# Redesigning a minibinder for poly [ADP-ribose] polymerase

Our target is poly [ADP-ribose] polymerase: MWNHIEKLSGIRATIERVQNPYLWQSYQVKKKEIDTQNGHKNNEKVLFHGTPRSTLVQIYQTGFNRSYAGKNAAAIGNGTYFAVKSNYSAQDTYSTPDQSGRKYMYVARVLTGDYCIGRSGQIIPPSKNKAGFDLYNSVTDNMNRPSMFVIFHDAQAYPEYLITFRR

Our starting minibinder: MEKFEYPTFGNGKEIKAIEVEPYKNDNGDFSLIITIEFKEDLTEDELLDLIQYLVKKYSPYRRIEIDIFKIKKQ

Modelled complex:
Amino acid sequence: MWNHIEKLSGIRATIERVQNPYLWQSYQVKKKEIDTQNGHKNNEKVLFHGTPRSTLVQIYQTGFNRSYAGKNAAAIGNGTYFAVKSNYSAQDTYSTPDQSGRKYMYVARVLTGDYCIGRSGQIIPPSKNKAGFDLYNSVTDNMNRPSMFVIFHDAQAYPEYLITFRR
Amino acid sequence: MEKFEYPTFGNGKEIKAIEVEPYKNDNGDFSLIITIEFKEDLTEDELLDLIQYLVKKYSPYRRIEIDIFKIKKQ
């Protein structure tokens, strides 16, 4: 077997399971609430969130809270954006490389629930009915072929895995 | 010795050699070191596909470190 092996230095990627029991409990309580509200259990998706290195401590400690939401794009609402496809989140605009060229992305459980088309300027989802008590749980860019979802409540997402990678 | 199976990443990018080294963290969780050899470097999309596969396959592990070799023939 011919092998002049030249190792690439350094770790190419890591996958870390986030362990935050209080955040997880809050997420699970919200999940039960949404399941009850909607009368079905198809309310959770695994979605992706690319982010700069500077946000990692905040997301680990407090999740995707409303103070974090101000750092996202706002085309379909003023909330936290999650992509359906990981390569969308991996763009440098979202997974911004740090000084060493490392990029960061969360694999998140997201309670998208019942959703509708989002609009610029929204700070809560639209209501489902005229009474205004029964809100949609999230908004999306496209009802037939979603590429992203936006949530507006801190407990609607859990940062399950942190992916660190480099080109 | 655990056999490691994963998807083929197109022509010439088959995974050729793998070392899988589990170790137990102090709190009872397990971590995993995966060393993978390819003939050609992975694109970012291919790396993300590999990462998603590993998340599903090795979900019990707290941390997975992925070290990738590229064989250079002389």
């Amino acid at each position: 077997m011919w092998n002049h092996i030249e190792k690439l230095s350094g770790i190419r990627a890591t996958i870390e399971r986030v362990q935050n029991p209080y955040l997880w409990q809050s997420y699970q309580v919200k999940k039960k609430e949404i399941d009850t509200q909607n009368g079905h259990k198809n309310n959770e998706k695994v979605l992706f969130h690319g982010t700069p290195r500077s946000t990692l401590v905040q997301i680990y400690q407090t999740g995707f809270n409303r103070s974090y939401a101000g750092k996202n794009a706002a085309a379909i609402g003023n909330g936290t954006y999650f992509a359906v496809k990981s390569n969308y989140s991996a763009q440098d605009t979202y997974s911004t490389p740090d000084q060493s060229g490392r990029k960061y992305m969360y694999v998140a459980r997201v309670l998208t629930g019942d959703y509708c088309i989002g609009r610029s300027g929204q700070i809560i989802p639209p209501s489902k009915n005229k009474a205004g008590f029964d809100l949609y749980n999230s908004v999306t860019d496209n009802m037939n072929r979603p590429s992203m979802f936006v949530i507006f409540h801190d407990a609607q997402a859990y940062p399950e895995y942190l992916i660190t990678f480099r080109r | 010795m655990e056999k490691f199976e994963y998807p083929t990443f197109g022509n010439g990018k088959e995974i050729k050699a793998i070392e899988v080294e589990p170790y137990k963290n102090d709190n009872g969780d397990f971590s995993l070191i995966i060393t993978i050899e390819f003939k050609e470097d992975l694109t970012e999309d291919e790396l993300l596909d590999l990462i998603q596969y590993l998340v599903k396959k090795y979900s019990p592990y707290r941390r997975i470190e992925i070290d990738i070799f590229k064989i250079k023939k002389q």

Every structure and every change in binding here comes from prediction, with nothing measured.

## Glu44→Ala and Arg62→Tyr

Given Glu44→Ala and Arg62→Tyr, predicted binding to the target drops sharply. In the starting design, our incumbent, Glu44 on the first helix forms salt bridges with the target's Lys103 and Arg167 and rests against its Phe165. The binder's Arg62, in a loop, pairs backbones with target Arg17 and lies against Gln19.

This candidate cannot be placed reliably on the target. Alanine cannot form salt bridges, which makes it a suspect, but we cannot separate the swaps. We keep neither.

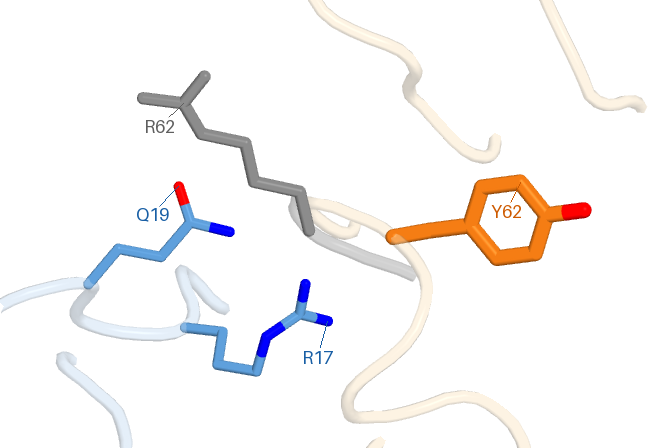
Arg62→Tyr laid onto the earlier pose, with the old side chain gray, the new one orange, and target Arg17 and Gln19 blue. These views use one predicted model apiece and draw its polar contacts as dashes; the discussion ignores those that don't recur across predictions.

## Leu54→Tyr and Phe69→Leu

The candidate with Leu54→Tyr and Phe69→Leu is predicted to be about as good a binder as the incumbent. Helix position 54 only grazes target Ile15 with either side chain. On the binder's third strand, leucine gives up Phe69's contact with target Lys7, apparently at little cost. The incumbent stays.

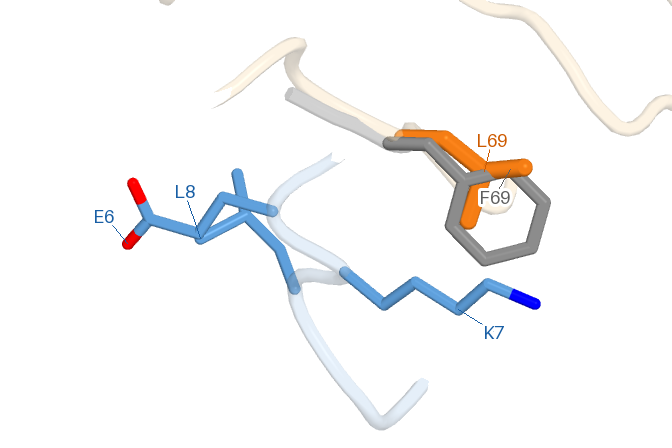
Phe69→Leu beside target Glu6, Lys7 and Leu8.

## Leu47→Phe and Glu65→Lys

With the incumbent as our baseline, Leu47→Phe and Glu65→Lys greatly lower predicted affinity. Leu47, on the helix, normally leans on target Arg12, and Glu65, on the third strand, on target Ile11. Perhaps the ring crowds the interface, or the reversed charge is unwelcome; without a trustworthy model of the complex, we cannot tell. Both swaps go.

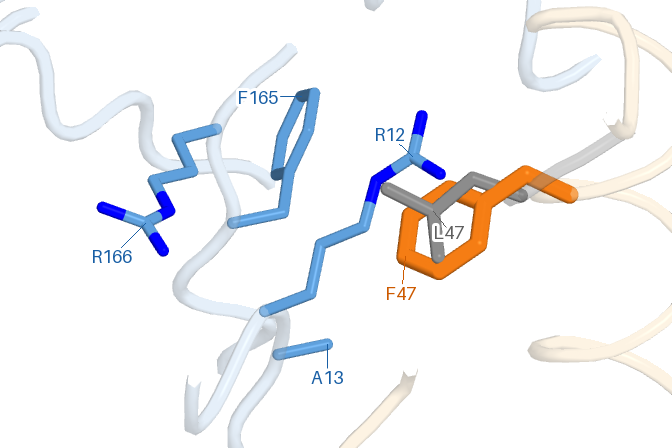
Leu47→Phe among target Arg12, Ala13, Phe165 and Arg166.

## Glu44→Asp and Lys70→Asn

Given Glu44→Asp and Lys70→Asn, computed binding drops. Aspartate keeps the charge but is one carbon shorter. It loses both salt bridges and the contact with target Phe165, and merely brushes Arg167. In a binder loop, Asn70 trades lysine's contact with target Leu8 for a faint one with Glu6.

Reach may therefore matter as much as charge at position 44, though the second swap clouds that inference. We stay with the incumbent.

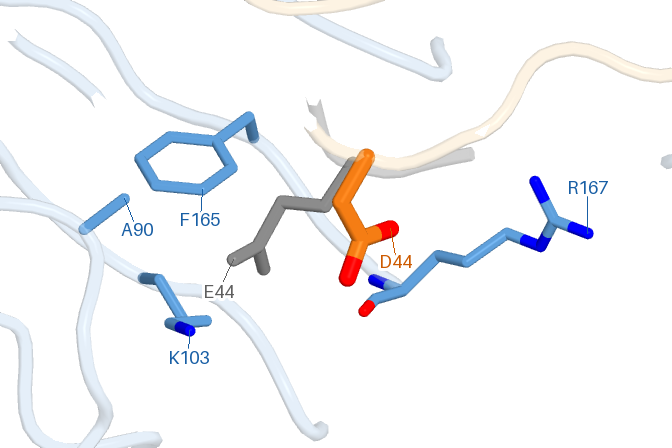
Glu44→Asp with target Ala90, Lys103, Phe165 and Arg167.

## Val55→Ile and Ile66→Leu

The Val55→Ile and Ile66→Leu candidate is predicted to bind better than the incumbent. On the helix, Ile55 meets the same target residues as valine, Ile15 and Tyr161, with an extra carbon. On the third strand, Leu66 keeps the backbone hydrogen bonds to target Arg12 and Ala13 and still sits against Ala13, but lets go of Ile15. The binder's Leu48 also shifts from target Asn87 to Ser86.

The pair plausibly fits this hydrophobic patch more snugly. We carry both forward as the new incumbent.

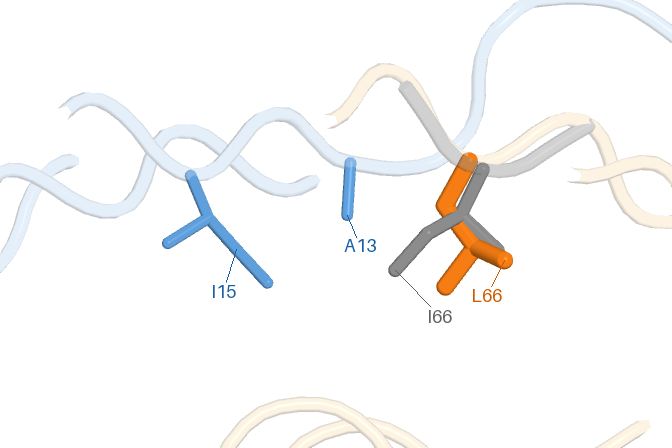
Ile66→Leu next to target Ala13 and Ile15.

## Ile55→Glu

Against that new baseline, Ile55→Glu lowers expected affinity. Notice that glutamate still touches target Ile15 and Tyr161, and even adds a hydrogen bond to Tyr161, while the binder's Ser59 and Tyr61 gain backbone bonds to target Arg17. The likely trouble is that taking a charge out of water and into a greasy patch costs more than those bonds repay. We keep isoleucine.

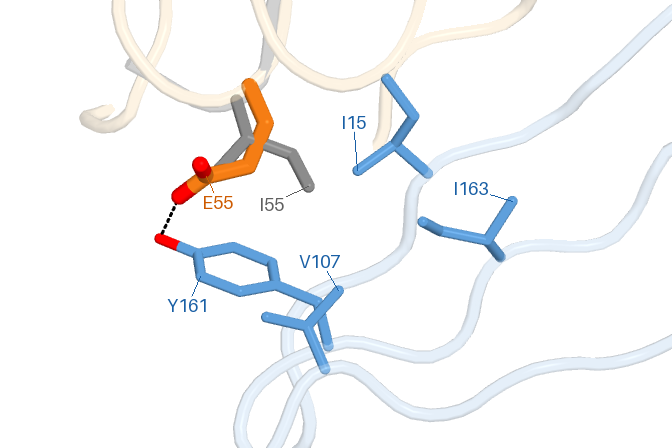
Ile55→Glu among target Ile15, Val107, Tyr161 and Ile163.

## Asp41→Thr

Given Asp41→Thr, predicted binding stays about level. This loop residue loses its salt bridge to target Arg12, and threonine finds no lasting partner. Elsewhere, binder Arg62 loses a bridge to target Glu16, while binder Ser59 gains a backbone bond to target Arg17. Some salt bridges, it seems, are expendable. The incumbent stands.

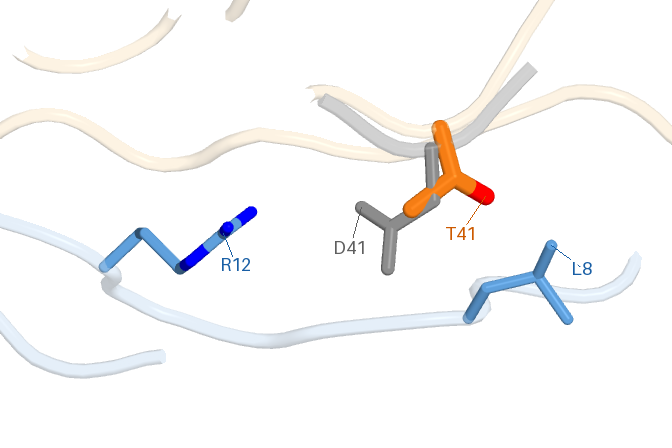
Asp41→Thr near target Leu8 and Arg12.

## Arg62→His and Arg63→Tyr

The candidate with Arg62→His and Arg63→Tyr roughly matches the incumbent in modelled binding. Histidine sheds arginine's polar links to target Glu16, Gln19 and Tyr60, yet preserves the backbone pairing with Arg17. On the third strand, Tyr63 stays against target Thr14 and replaces a salt bridge to Glu16 with simple packing. The backbone may matter more here than the charges. We adopt neither swap.

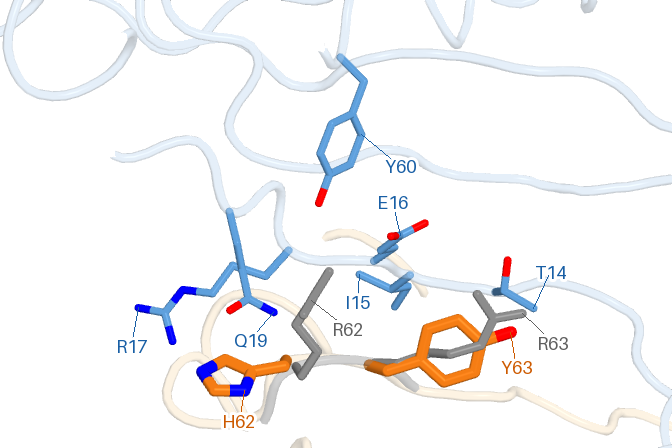
Arg62→His and Arg63→Tyr with target Thr14, Glu16, Arg17, Gln19 and Tyr60.

## Pro60→Glu and Lys72→Glu

Relative to the incumbent, Pro60→Glu and Lys72→Glu raise predicted affinity. Both sit in loops. Pro60 had a backbone hydrogen bond to target Arg17, which Glu60 only skims, although binder Arg62 now settles against that arginine. Position 72 has no stable contact before or after.

These contacts do not really explain the gain; a freer loop or a more negative binder might contribute. This candidate becomes the incumbent.

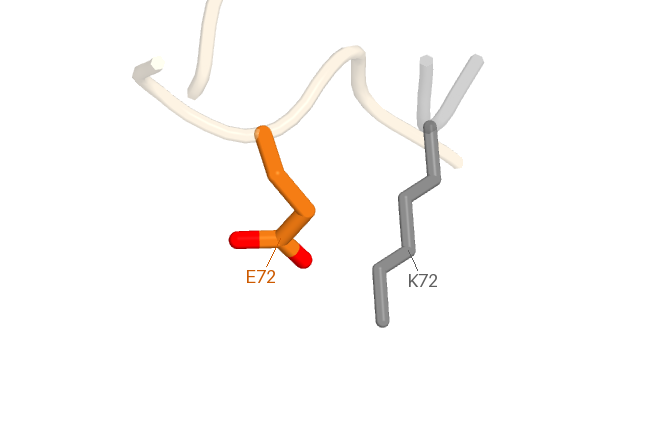
Lys72→Glu, with the old binder laid onto the new pose and no target residue near enough to draw.

## Glu44→Trp and Gln52→Phe

Given Glu44→Trp and Gln52→Phe, computed binding falls steeply. Tryptophan lies against target Asn87, Ala90 and Phe165 but forfeits the salt bridge to Lys103. Farther along the helix, Phe52 keeps touching target Phe48 and reaches Val107, but loses glutamine's hydrogen bond to Ser86.

The whole binder shifts, and its Asp41, Leu42 and Leu47 part from target Arg12. Bulky rings seem poor substitutes for these polar anchors, at least together. We discard both.

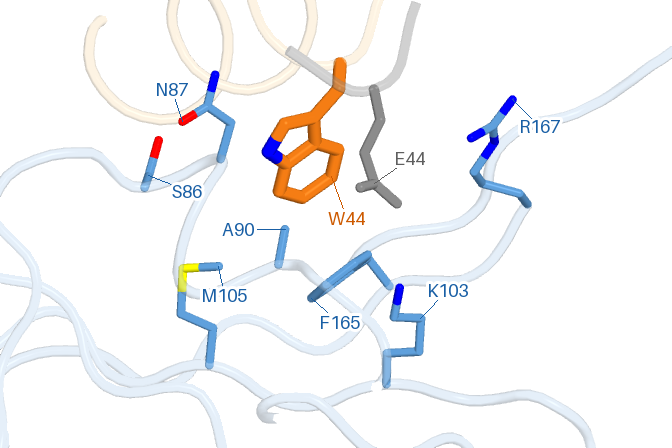
Glu44→Trp amid target Asn87, Ala90, Lys103, Phe165 and Arg167.

## Lys70→His

The Lys70→His candidate is a better predicted binder than the incumbent. Neither side chain holds a steady contact from this loop position, and binder Arg62 loses its packing against target Arg17. So we can credit a single swap, yet the contacts offer no reason for it. His70 joins the incumbent.

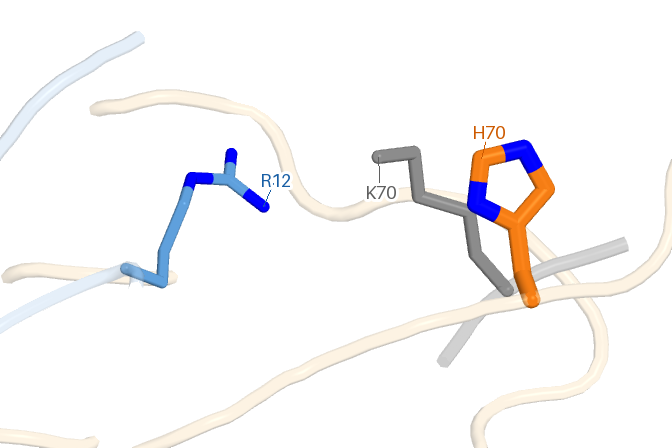
Lys70→His with target Arg12.

## Phe4→Gly and Arg62→Asp

With the updated incumbent as baseline, Phe4→Gly and Arg62→Asp leave expected affinity about unchanged. Loop position 4 does not engage the target either way. Asp62 keeps the backbone pairing with target Arg17 and exchanges the Gln19 contacts for a salt bridge to that arginine.

Binder Ser59 and Tyr61 also bond to target Arg17, while binder Asp41, Leu42 and Leu47 release target Arg12. Gains and losses may cancel, and the incumbent remains.

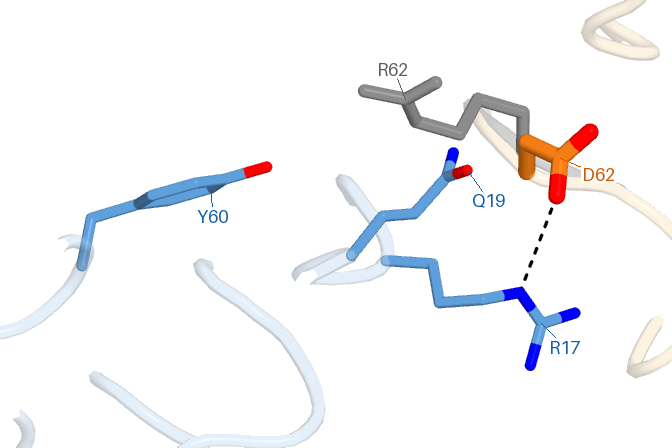
Arg62→Asp with target Arg17, Gln19 and Tyr60.

## Asp45→Gly and Leu54→Phe

Given Asp45→Gly and Leu54→Phe, modelled binding holds roughly steady. Glycine removes a glancing contact with target Asn87, which binder Leu48 also leaves. Phe54, like leucine and tyrosine before it, hardly reaches target Ile15. Both helix positions look peripheral, and we leave them as they were.

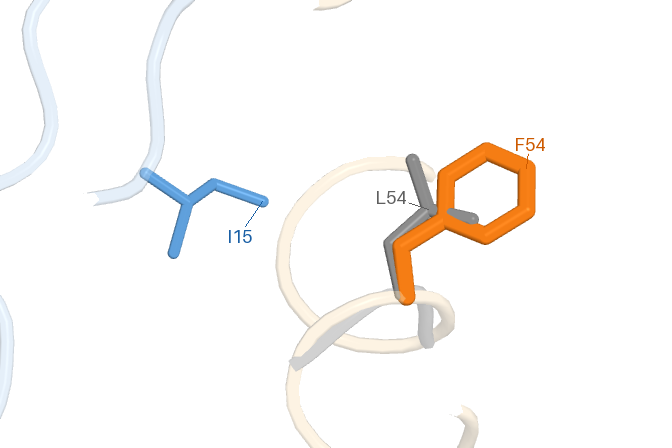
Leu54→Phe beside target Ile15.

## Arg62→Asp and Phe69→Glu

The candidate with Arg62→Asp and Phe69→Glu is predicted to bind about as well as the incumbent. Asp62 again keeps the backbone bond and forms a salt bridge with target Arg17. Glu69 gives up target Lys7, a further hint that this contact is optional. Neither swap goes forward.

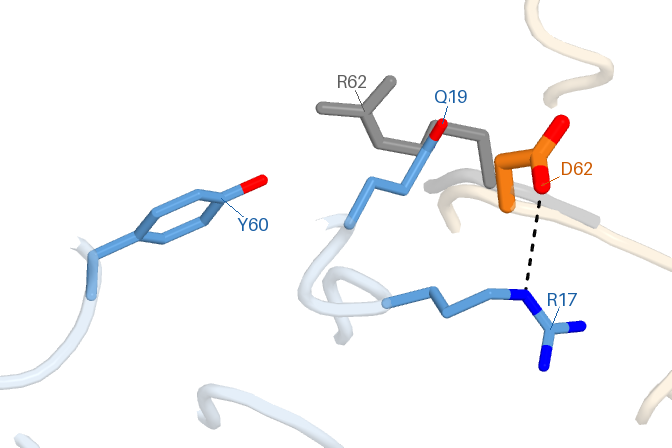
Arg62→Asp in this candidate, alongside target Arg17, Gln19 and Tyr60.

## Glu19→Arg and Leu42→Asp

Compared with the incumbent, Glu19→Arg and Leu42→Asp lower predicted affinity. Binder position 19, on the first strand, has no lasting target contact in either form. In the loop, Asp42 loses leucine's backbone hydrogen bond to target Arg12, and neighbouring Asp41 loses its salt bridge, although binder Phe38 and Ile68 gain contacts.

We have seen those Arg12 links go without a net penalty, so the cause may lie elsewhere, perhaps in adjacent acids unsettling the loop. We keep the incumbent.

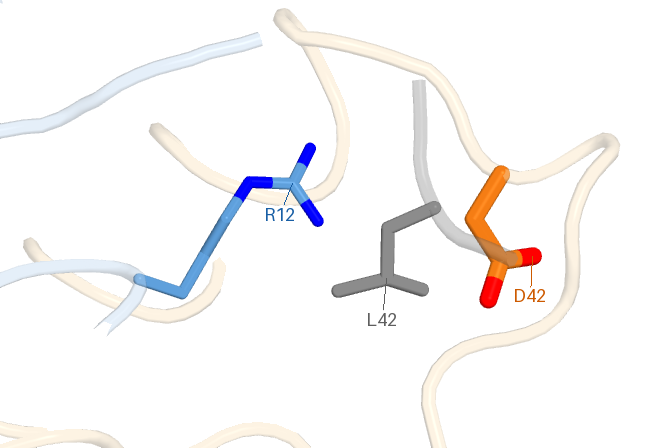
Leu42→Asp near target Arg12.

## Val55→Ile, Pro60→Glu, Ile66→Leu, Lys70→His and Lys72→Glu together

Our best design carries these five swaps and is predicted to bind far better than the start, with a confidently modelled interface.

Its sequence: MEKFEYPTFGNGKEIKAIEVEPYKNDNGDFSLIITIEFKEDLTEDELLDLIQYLIKKYSEYRRIELDIFHIEKQ

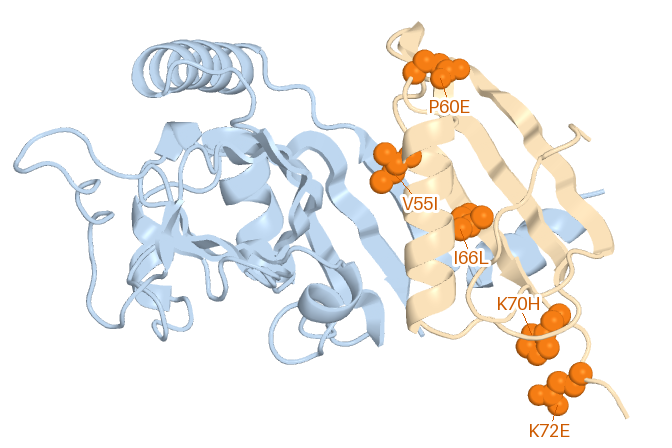
The final complex, with the target pale blue, the binder pale orange and side chains that differ from the start as orange spheres.

So what does this target want? The predictions favor a binder whose backbone, at positions 62, 64 and 66, pairs with the target strand running from Arg12 to Arg17. Position 62 tolerates arginine, histidine or aspartate, each preserving that pairing.

Alongside, they favor aliphatic side chains: binder Ile51, Ile55, Ile64 and Leu66 cover target Ala13, Ile15, Tyr161 and Ile163, while binder Leu47 and Leu48 meet target Arg12 and Phe165. They also appear to favor a full-length glutamate at 44 for target Lys103 and glutamine at 52 for target Ser86, though that evidence comes from paired swaps. His70, and Glu60 with Glu72, help for reasons we cannot see.

To follow the predictions, avoid burying an acid at 55, and be wary of replacing Glu44, putting rings at 47 or 52, or placing aspartate at 42.